Engineer: The target is a DUF3783 domain-containing protein from Oscillospiraceae: MKAHIAAAAPRAYHYGVKQADRQGLERVLEQLNISAKVIAPGQITQRVDRLDEPAPQGPFSGPAQSLLLLDGVDGELLQTLLAALKKEGVQVDYKAVVTPHNRQWTVLELLEELKRERQAIREAQKS

The starting nanobody, numbered sequentially rather than by an antibody scheme: QVQLQESGGGLVQAGGSLRLSCAASGRIDSSYRIGWFRQAPGKEREFVATVDLSGGLTVYADFVKGRFTLSRDNAKNMVYLQMNSLKPEDTAVYYCGAGPRHPVSFSAEDFLYWGQGTQVTVSS

Structure prediction before any mutation:
Amino acid sequence: MKAHIAAAAPRAYHYGVKQADRQGLERVLEQLNISAKVIAPGQITQRVDRLDEPAPQGPFSGPAQSLLLLDGVDGELLQTLLAALKKEGVQVDYKAVVTPHNRQWTVLELLEELKRERQAIREAQKS
Amino acid sequence: QVQLQESGGGLVQAGGSLRLSCAASGRIDSSYRIGWFRQAPGKEREFVATVDLSGGLTVYADFVKGRFTLSRDNAKNMVYLQMNSLKPEDTAVYYCGAGPRHPVSFSAEDFLYWGQGTQVTVSS
């Protein structure tokens, strides 16, 4: 199946990006041919590998922090993307790449791990 | 808690090769990534390469792509940097660092533990 099929196109999922940053983020993703999808608040308990499924309807709320998840992005594209986001002044609290380990996590679990990792960096810097 | 030790540096002629090693010990596990940085006299420490970012993703700085190759021996907790086609401007102290696995940052500020460094000198 997979040996003769081209690699999946890069894809980005984003959650909670503020209105001021949304258009810049989407412009950068379009320029780099990275398809984009919004993570709805009702999807924060969905698995990372199920984010293309329809979002549940309803008035949901979720964490305040913003998140950008990148799937199918190689190292060169990743560096280009980060530089472009910086040039455009796009603010996103946490960014991560989808991995075989974290694909099965919920978005919330991944966001909490990213928070823990940032806290570990800050704690180490106080020493 | 994590100790890192670089080795394999030395003096080499331009066009030559060196293989740097980073031995990790202590409480190192799969929640960390290993990166190589370098610092030339009078300059800031700059990113060279990192491995195991987000499921085995390897990232190289633009100036070293194509000449350097990262590899890892998980059984020995070793990370290697094979440096080929060395140029005098590659002269620097090379450091390995360990940091959290998930952040998509290549800044030295996001790495928590550092080795003592190994000198690489490339003569013309």

Analyst: Every structure and outcome here is a computed prediction, with no binding measurements behind it.

Engineer: The first round is G99K in the binder's CDR3, where Gly99 has no steady contact with the target. Is predicted binding gained or reduced?

Analyst: Greatly reduced, and the variant has no reliable placement on the target. The loop may need glycine's small size or flexibility here, though the contacts don't establish that.

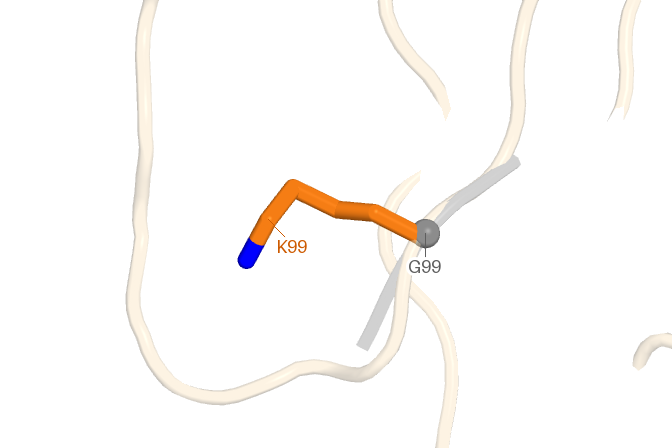
G99K overlaid on the earlier pose, with the old side chain gray and the new one orange; target residues, blue in close-ups, are too distant to appear. Only one of the repeated predictions is pictured each time, with dashes for its possible hydrogen bonds; only those that persist from model to model count as bonds in the text.

Engineer: Consider V59Y with D110L. Val59 in CDR2 rests against target Gly75 and Gln79, and Asp110 in CDR3 against target Ile121. Is the pair expected to raise, lower or preserve binding?

Analyst: To lower it sharply, with no dependable bound arrangement. Tyrosine may crowd the target helix, or the loop may miss its aspartate, but the two effects can't be separated.

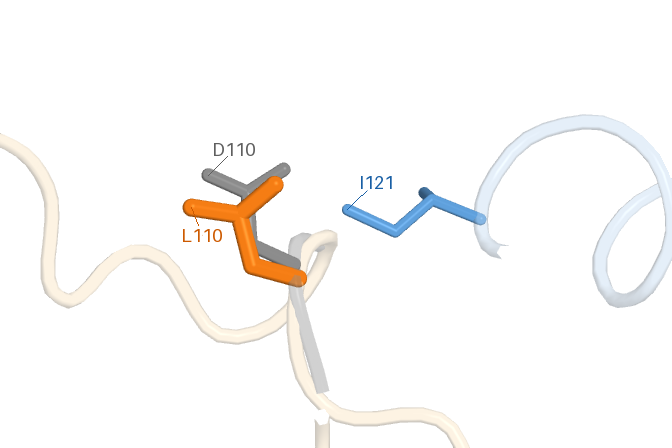
D110L overlaid on the earlier pose, beside target Ile121.

Engineer: Leu112 in CDR3 touches target Ala120 and Ile121. Does the L112A variant retain less predicted affinity than the best design so far?

Analyst: No, about the same, so the starting design stays. Ala112 still reaches target Ile121. Binder Asp110 loses its contact there, while binder Phe111 gains a backbone hydrogen bond to target Gln125. Leucine's bulk looks dispensable.

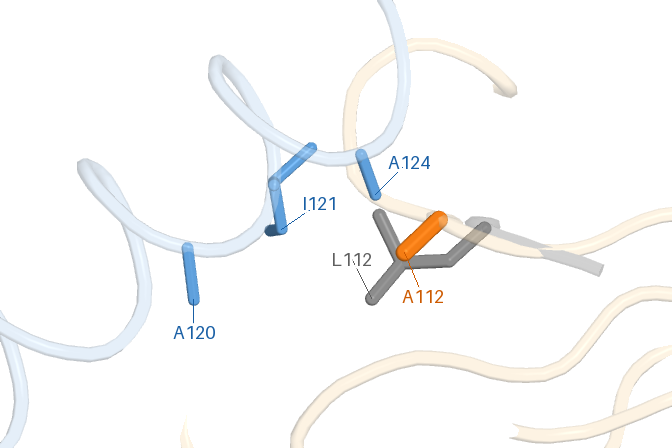
L112A with target Ala120, Ile121 and Ala124.

Engineer: Next come G55T in CDR2 and R101Y, V104I and F106W in CDR3. Gly55 has no stable contact, and Arg101 touches target His101. Val104 sits among target Leu78, Leu82, Lys95 and Ala96, and Phe106 meets target Leu78 and Gln79. Is modelled binding gained or reduced?

Analyst: Reduced, and the binder's position becomes uncertain. Enlarging two side chains beside target Leu78 may overfill that hydrophobic patch, but no single swap can be blamed.

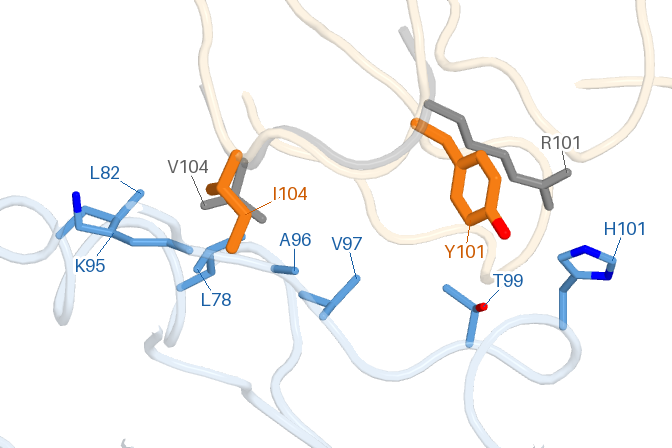
V104I and R101Y with target residues including Leu78, Leu82, Lys95 and His101.

Engineer: Take S54E, R101M, V104T and L112P. Ser54 in CDR2 grazes target Thr99. Arg101 meets target His101, Val104 the Leu78 patch, and Leu112 target Ala120 and Ile121. Do these raise, lower or preserve predicted binding?

Analyst: They lower it greatly, leaving no trustworthy complex. Threonine brings a hydroxyl into greasy surroundings and proline restricts the backbone. Either could contribute, as could the other swaps.

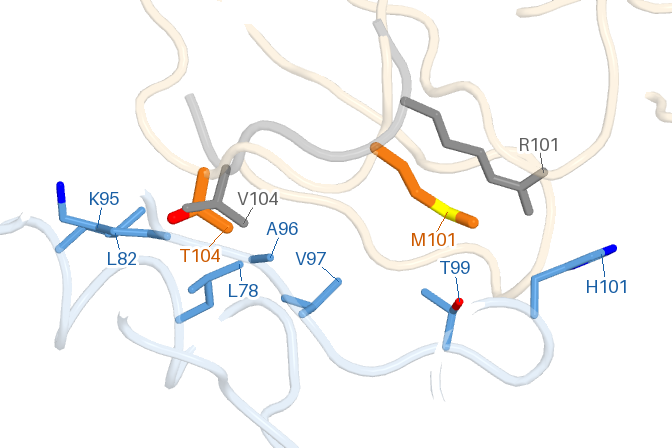
V104T and R101M with target residues including Leu78, Leu82, Ala96 and His101.

Engineer: Now P100F with L112I. Pro100 in CDR3 lies against target Glu117 and Ile121, and Leu112 against Ala120 and Ile121 on the same helix. Does this variant retain less computed affinity?

Analyst: Yes, it retains less, and its contacts can't be read with confidence. Proline's compact ring may shape the loop in a way phenylalanine can't, although the isoleucine could also matter.

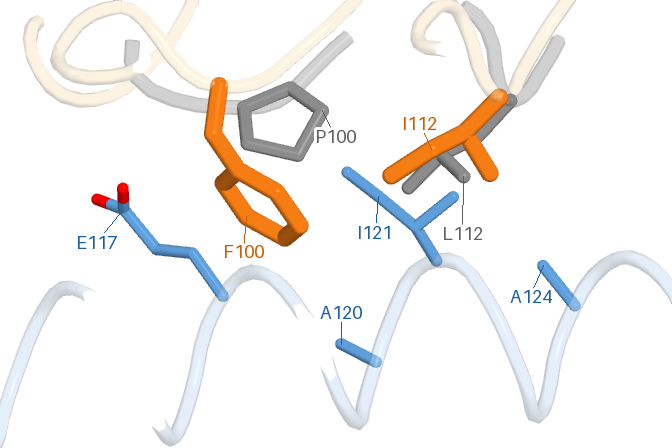
P100F and L112I with target Glu117, Ala120, Ile121 and Ala124.

Engineer: This round combines L57S, H102N, F106L and D110L. Leu57 in CDR2 touches target Asp74. His102 in CDR3 nestles against target Trp105, Leu110 and Leu114 and hydrogen-bonds to Glu117. Phe106 meets target Leu78 and Gln79, and Asp110 target Ile121. Is predicted binding gained or reduced?

Analyst: Heavily reduced, with no clear docking position. Three contacting side chains shrink at once, so lost packing is a plausible cause.

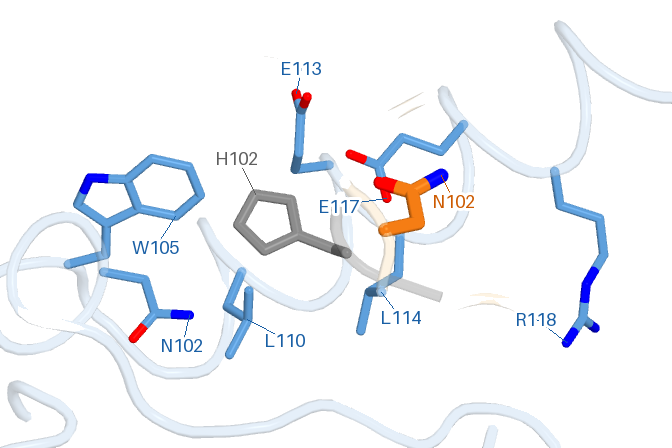
H102N overlaid on the earlier pose, with target residues including Trp105, Leu110, Leu114 and Glu117.

Engineer: Consider S31R in CDR1, where Ser31 makes no lasting target contact. Does it raise, lower or preserve modelled binding?

Analyst: It raises it, and S31R is carried forward. Arg31 makes no lasting contact either, and the salt bridge from framework Lys65 to target Glu76 disappears. The contacts don't explain this gain.

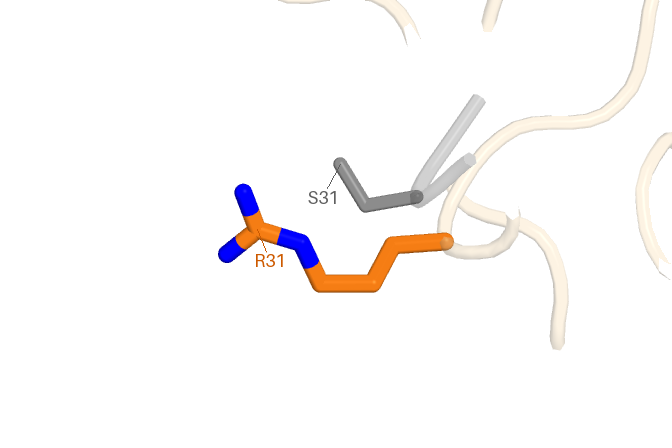
S31R, with no target residue near enough to draw.

Engineer: Next are H102E and F106Y. His102 now hydrogen-bonds to target Asn102 and Glu117 and touches Trp105, Leu110 and Leu114. Phe106 lies on target Leu78, Gln79 and Leu82. Does the variant retain less predicted affinity than the best design so far?

Analyst: Yes, far less, and no convincing complex emerges. Both swaps add polarity near target leucines, and the glutamate may also repel target Glu117. Their separate costs are unknown.

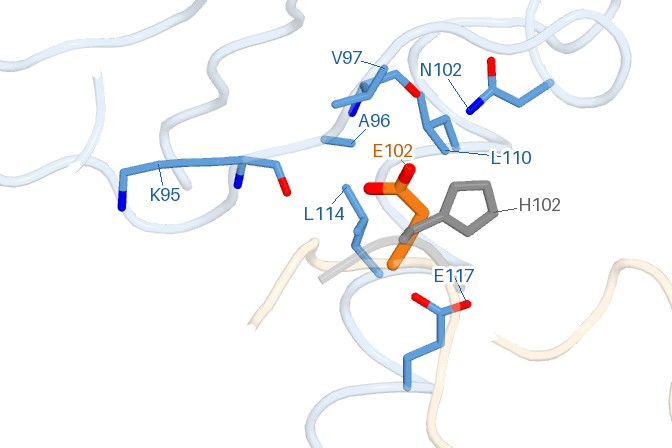
H102E overlaid on the earlier pose, with target residues including Asn102, Leu110, Leu114 and Glu117.

Engineer: Thr58 in CDR2 only brushes target Gly75, and Pro103 in CDR3 skims target Lys95, Leu114, Glu117 and Ile121. Is computed binding gained or reduced with T58I and P103I?

Analyst: Gained, and both are kept. Ile58 remains marginal, but Ile103 presses against target Tyr94, Leu114, Glu117 and Arg118, with a backbone hydrogen bond to Glu117. Binder Arg101 gains one to Glu117 too, and binder Val104 pairs backbone to backbone with target Lys95, although binder His102 gives up some packing and a hydrogen bond.

Replacing proline frees a backbone NH, and isoleucine offers more hydrophobic surface. That may explain the gain, but P103I isn't tested alone.

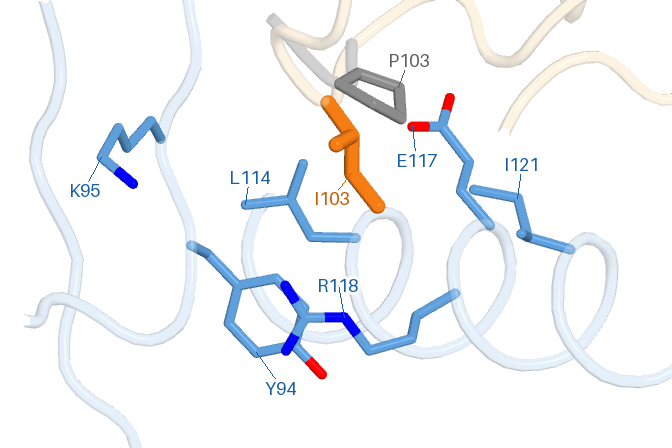
P103I with target Tyr94, Lys95, Leu114, Glu117, Arg118 and Ile121.

Engineer: Consider R101Y by itself. Arg101 touches target His101 and bonds through its backbone to target Glu117. Does the swap raise, lower or preserve predicted binding?

Analyst: It roughly preserves it and isn't adopted. Tyr101 leans on target Thr99 instead and keeps the backbone bond, which may matter more than the side chain.

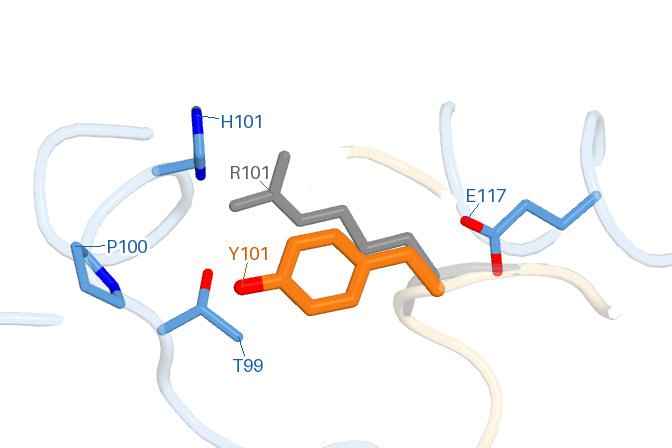
R101Y with target Thr99, Pro100, His101 and Glu117.

Engineer: Now D52N with H102S. Asp52 in CDR2 hardly reaches target Thr99. His102 contacts target Asn102, Trp105 and Glu117, with hydrogen bonds to Asn102 and, through the backbone, Glu117. Does this variant retain less modelled affinity?

Analyst: Yes, it retains less. Asn52 just grazes target Val97 and Thr99, while Ser102 hydrogen-bonds to target Glu117 but lacks histidine's packing. Binder Tyr60 also loses a backbone bond to target Gln79, and Leu112 its contact with target Ala120. Hydrogen bonding may be a poor substitute for filling the space at binder position 102.

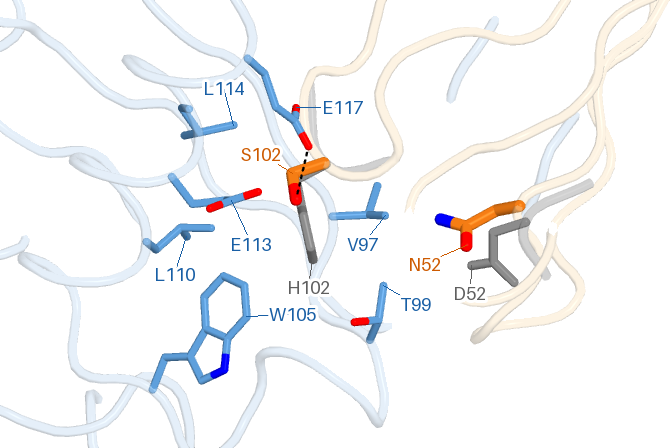
H102S and D52N with target residues including Val97, Thr99, Trp105 and Glu117.

Engineer: In CDR3, Ser107 has no consistent partner, and Leu112 touches target Ala120 and Ile121. Is predicted binding gained or reduced with S107E and L112A?

Analyst: Gained, and both join the best design so far. Glu107 forms a salt bridge with target Lys86, and Ala112 keeps target Ile121. Binder Tyr32, Phe111 and Tyr113 pick up target Ile121, Gln125 and Ala124 respectively, while binder Leu57, Tyr60 and Arg101 each shed a contact. Since L112A alone is neutral in an earlier background, the charge pair is the likelier cause.

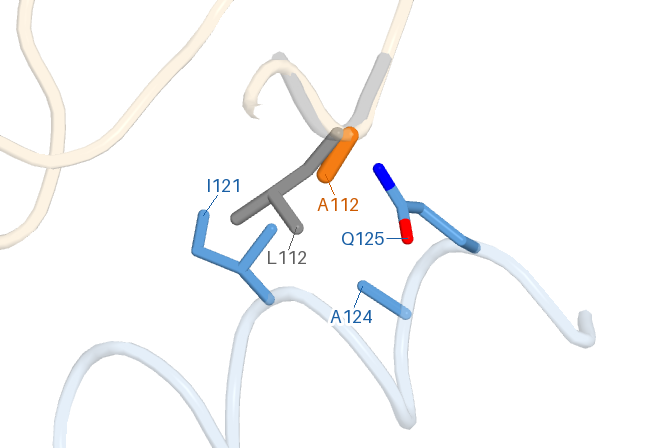
L112A, with the old binder overlaid on the new pose, beside target Ile121, Ala124 and Gln125.

Engineer: Consider R101G, now that Arg101 has only its backbone bond to target Glu117. Does it raise, lower or preserve expected binding?

Analyst: It leaves it about level, so Arg101 stays. Gly101 only brushes target Glu117. Binder His102 gains contacts with target Trp105 and Glu113, while binder Tyr32 and Val104 each lose one. Neither the arginine nor its backbone bond seems essential.

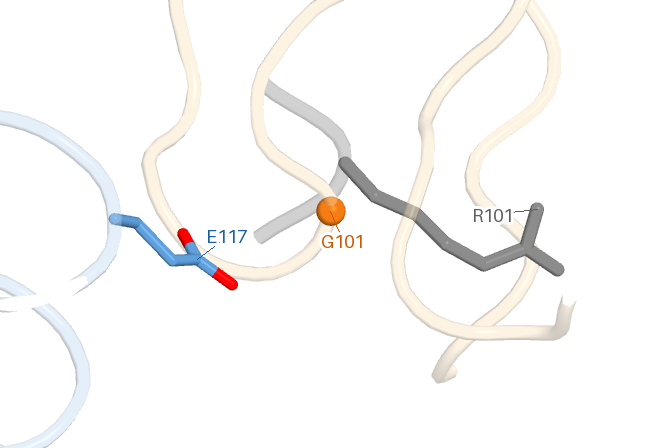
R101G beside target Glu117.

Engineer: Next are R33D, D52N, G55T and H102L. Arg33 in CDR1 and Asp52 have no steady contacts, Gly55 skims target Thr99, and His102 rests on target Glu117 with a backbone bond to it. Does this variant retain less predicted affinity?

Analyst: No, it holds more, and all four are carried forward. Leu102 keeps the backbone bond and fits against target Trp105, Leu110, Glu113 and Leu114. Thr55 settles on target Thr99, while Asp33 and Asn52 have no steady partners. Binder Leu57 trades target Val97 for Asp74, Tyr32 loses target Ile121, and Val104 loses target Leu82.

Leucine plausibly suits that largely hydrophobic pocket, which would fit the losses in variants with asparagine, glutamate or serine there. None of those swaps is isolated, though.

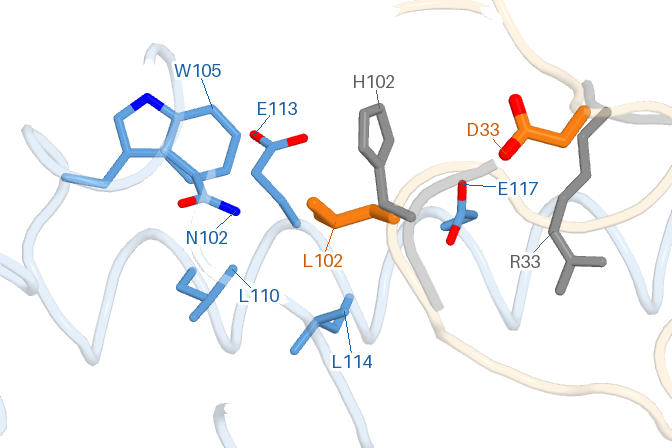
H102L and R33D with target residues including Trp105, Leu110, Glu113 and Leu114.

Engineer: Ile103 contacts target Tyr94, Leu114, Glu117 and Arg118, and Ala112 touches target Ile121. Is computed binding gained or reduced with I103L and A112L?

Analyst: Reduced, so neither is kept. Leu103 retains target Tyr94, Leu114 and the backbone bond, but no longer packs against Glu117 or Arg118. Leu112 adds target Ala124 as binder Tyr113 loses it. Isoleucine's branching may fit better, or the larger residue at 112 may displace its neighbor.

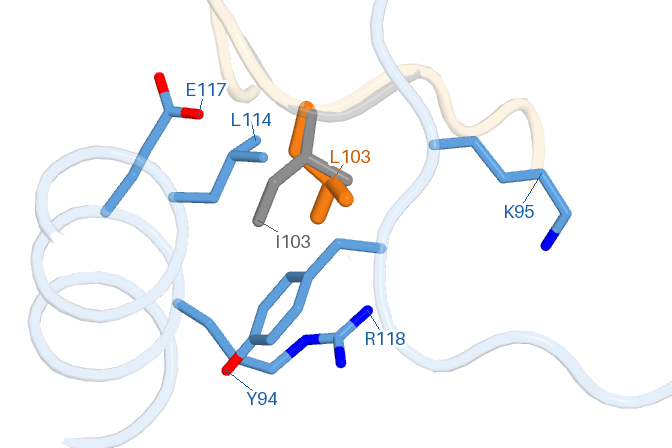
I103L with target Tyr94, Lys95, Leu114, Glu117 and Arg118.

Engineer: Which design comes out best overall?

Analyst: The one carrying S31R, R33D, D52N, G55T, T58I, H102L, P103I, S107E and L112A. It is predicted to bind far better than the start, with a confidently modelled interface: QVQLQESGGGLVQAGGSLRLSCAASGRIDSRYDIGWFRQAPGKEREFVATVNLSTGLIVYADFVKGRFTLSRDNAKNMVYLQMNSLKPEDTAVYYCGAGPRLIVSFEAEDFAYWGQGTQVTVSS

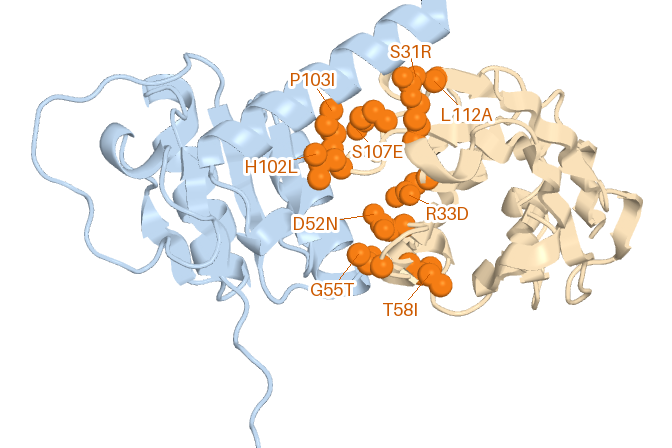
The whole final complex, with the target pale blue, the binder pale orange and side chains that differ from the start as orange spheres.

Engineer: What does this target want from a binder?

Analyst: The predictions favor a hydrophobic CDR3 core of the right shape. That means Leu102 against target Trp105, Leu110 and Leu114, Ile103 against target Tyr94 and Leu114, and Val104 and Phe106 around target Leu78. Backbone hydrogen bonds to target Glu117, Lys95 and Gln125 support it, along with an acidic residue at binder position 107 facing target Lys86. In CDR2, modestly sized Thr55, Leu57 and Val59 add packing. Binder position 101 is tolerant, and alanine suffices at 112.

They disfavor lysine in place of binder Gly99. With less certainty, because the swaps come in groups, they also argue against small polar or acidic residues at 102, leucine at 103, a bulky replacement for Pro100, and changes to the size or polarity of Val104 and Phe106.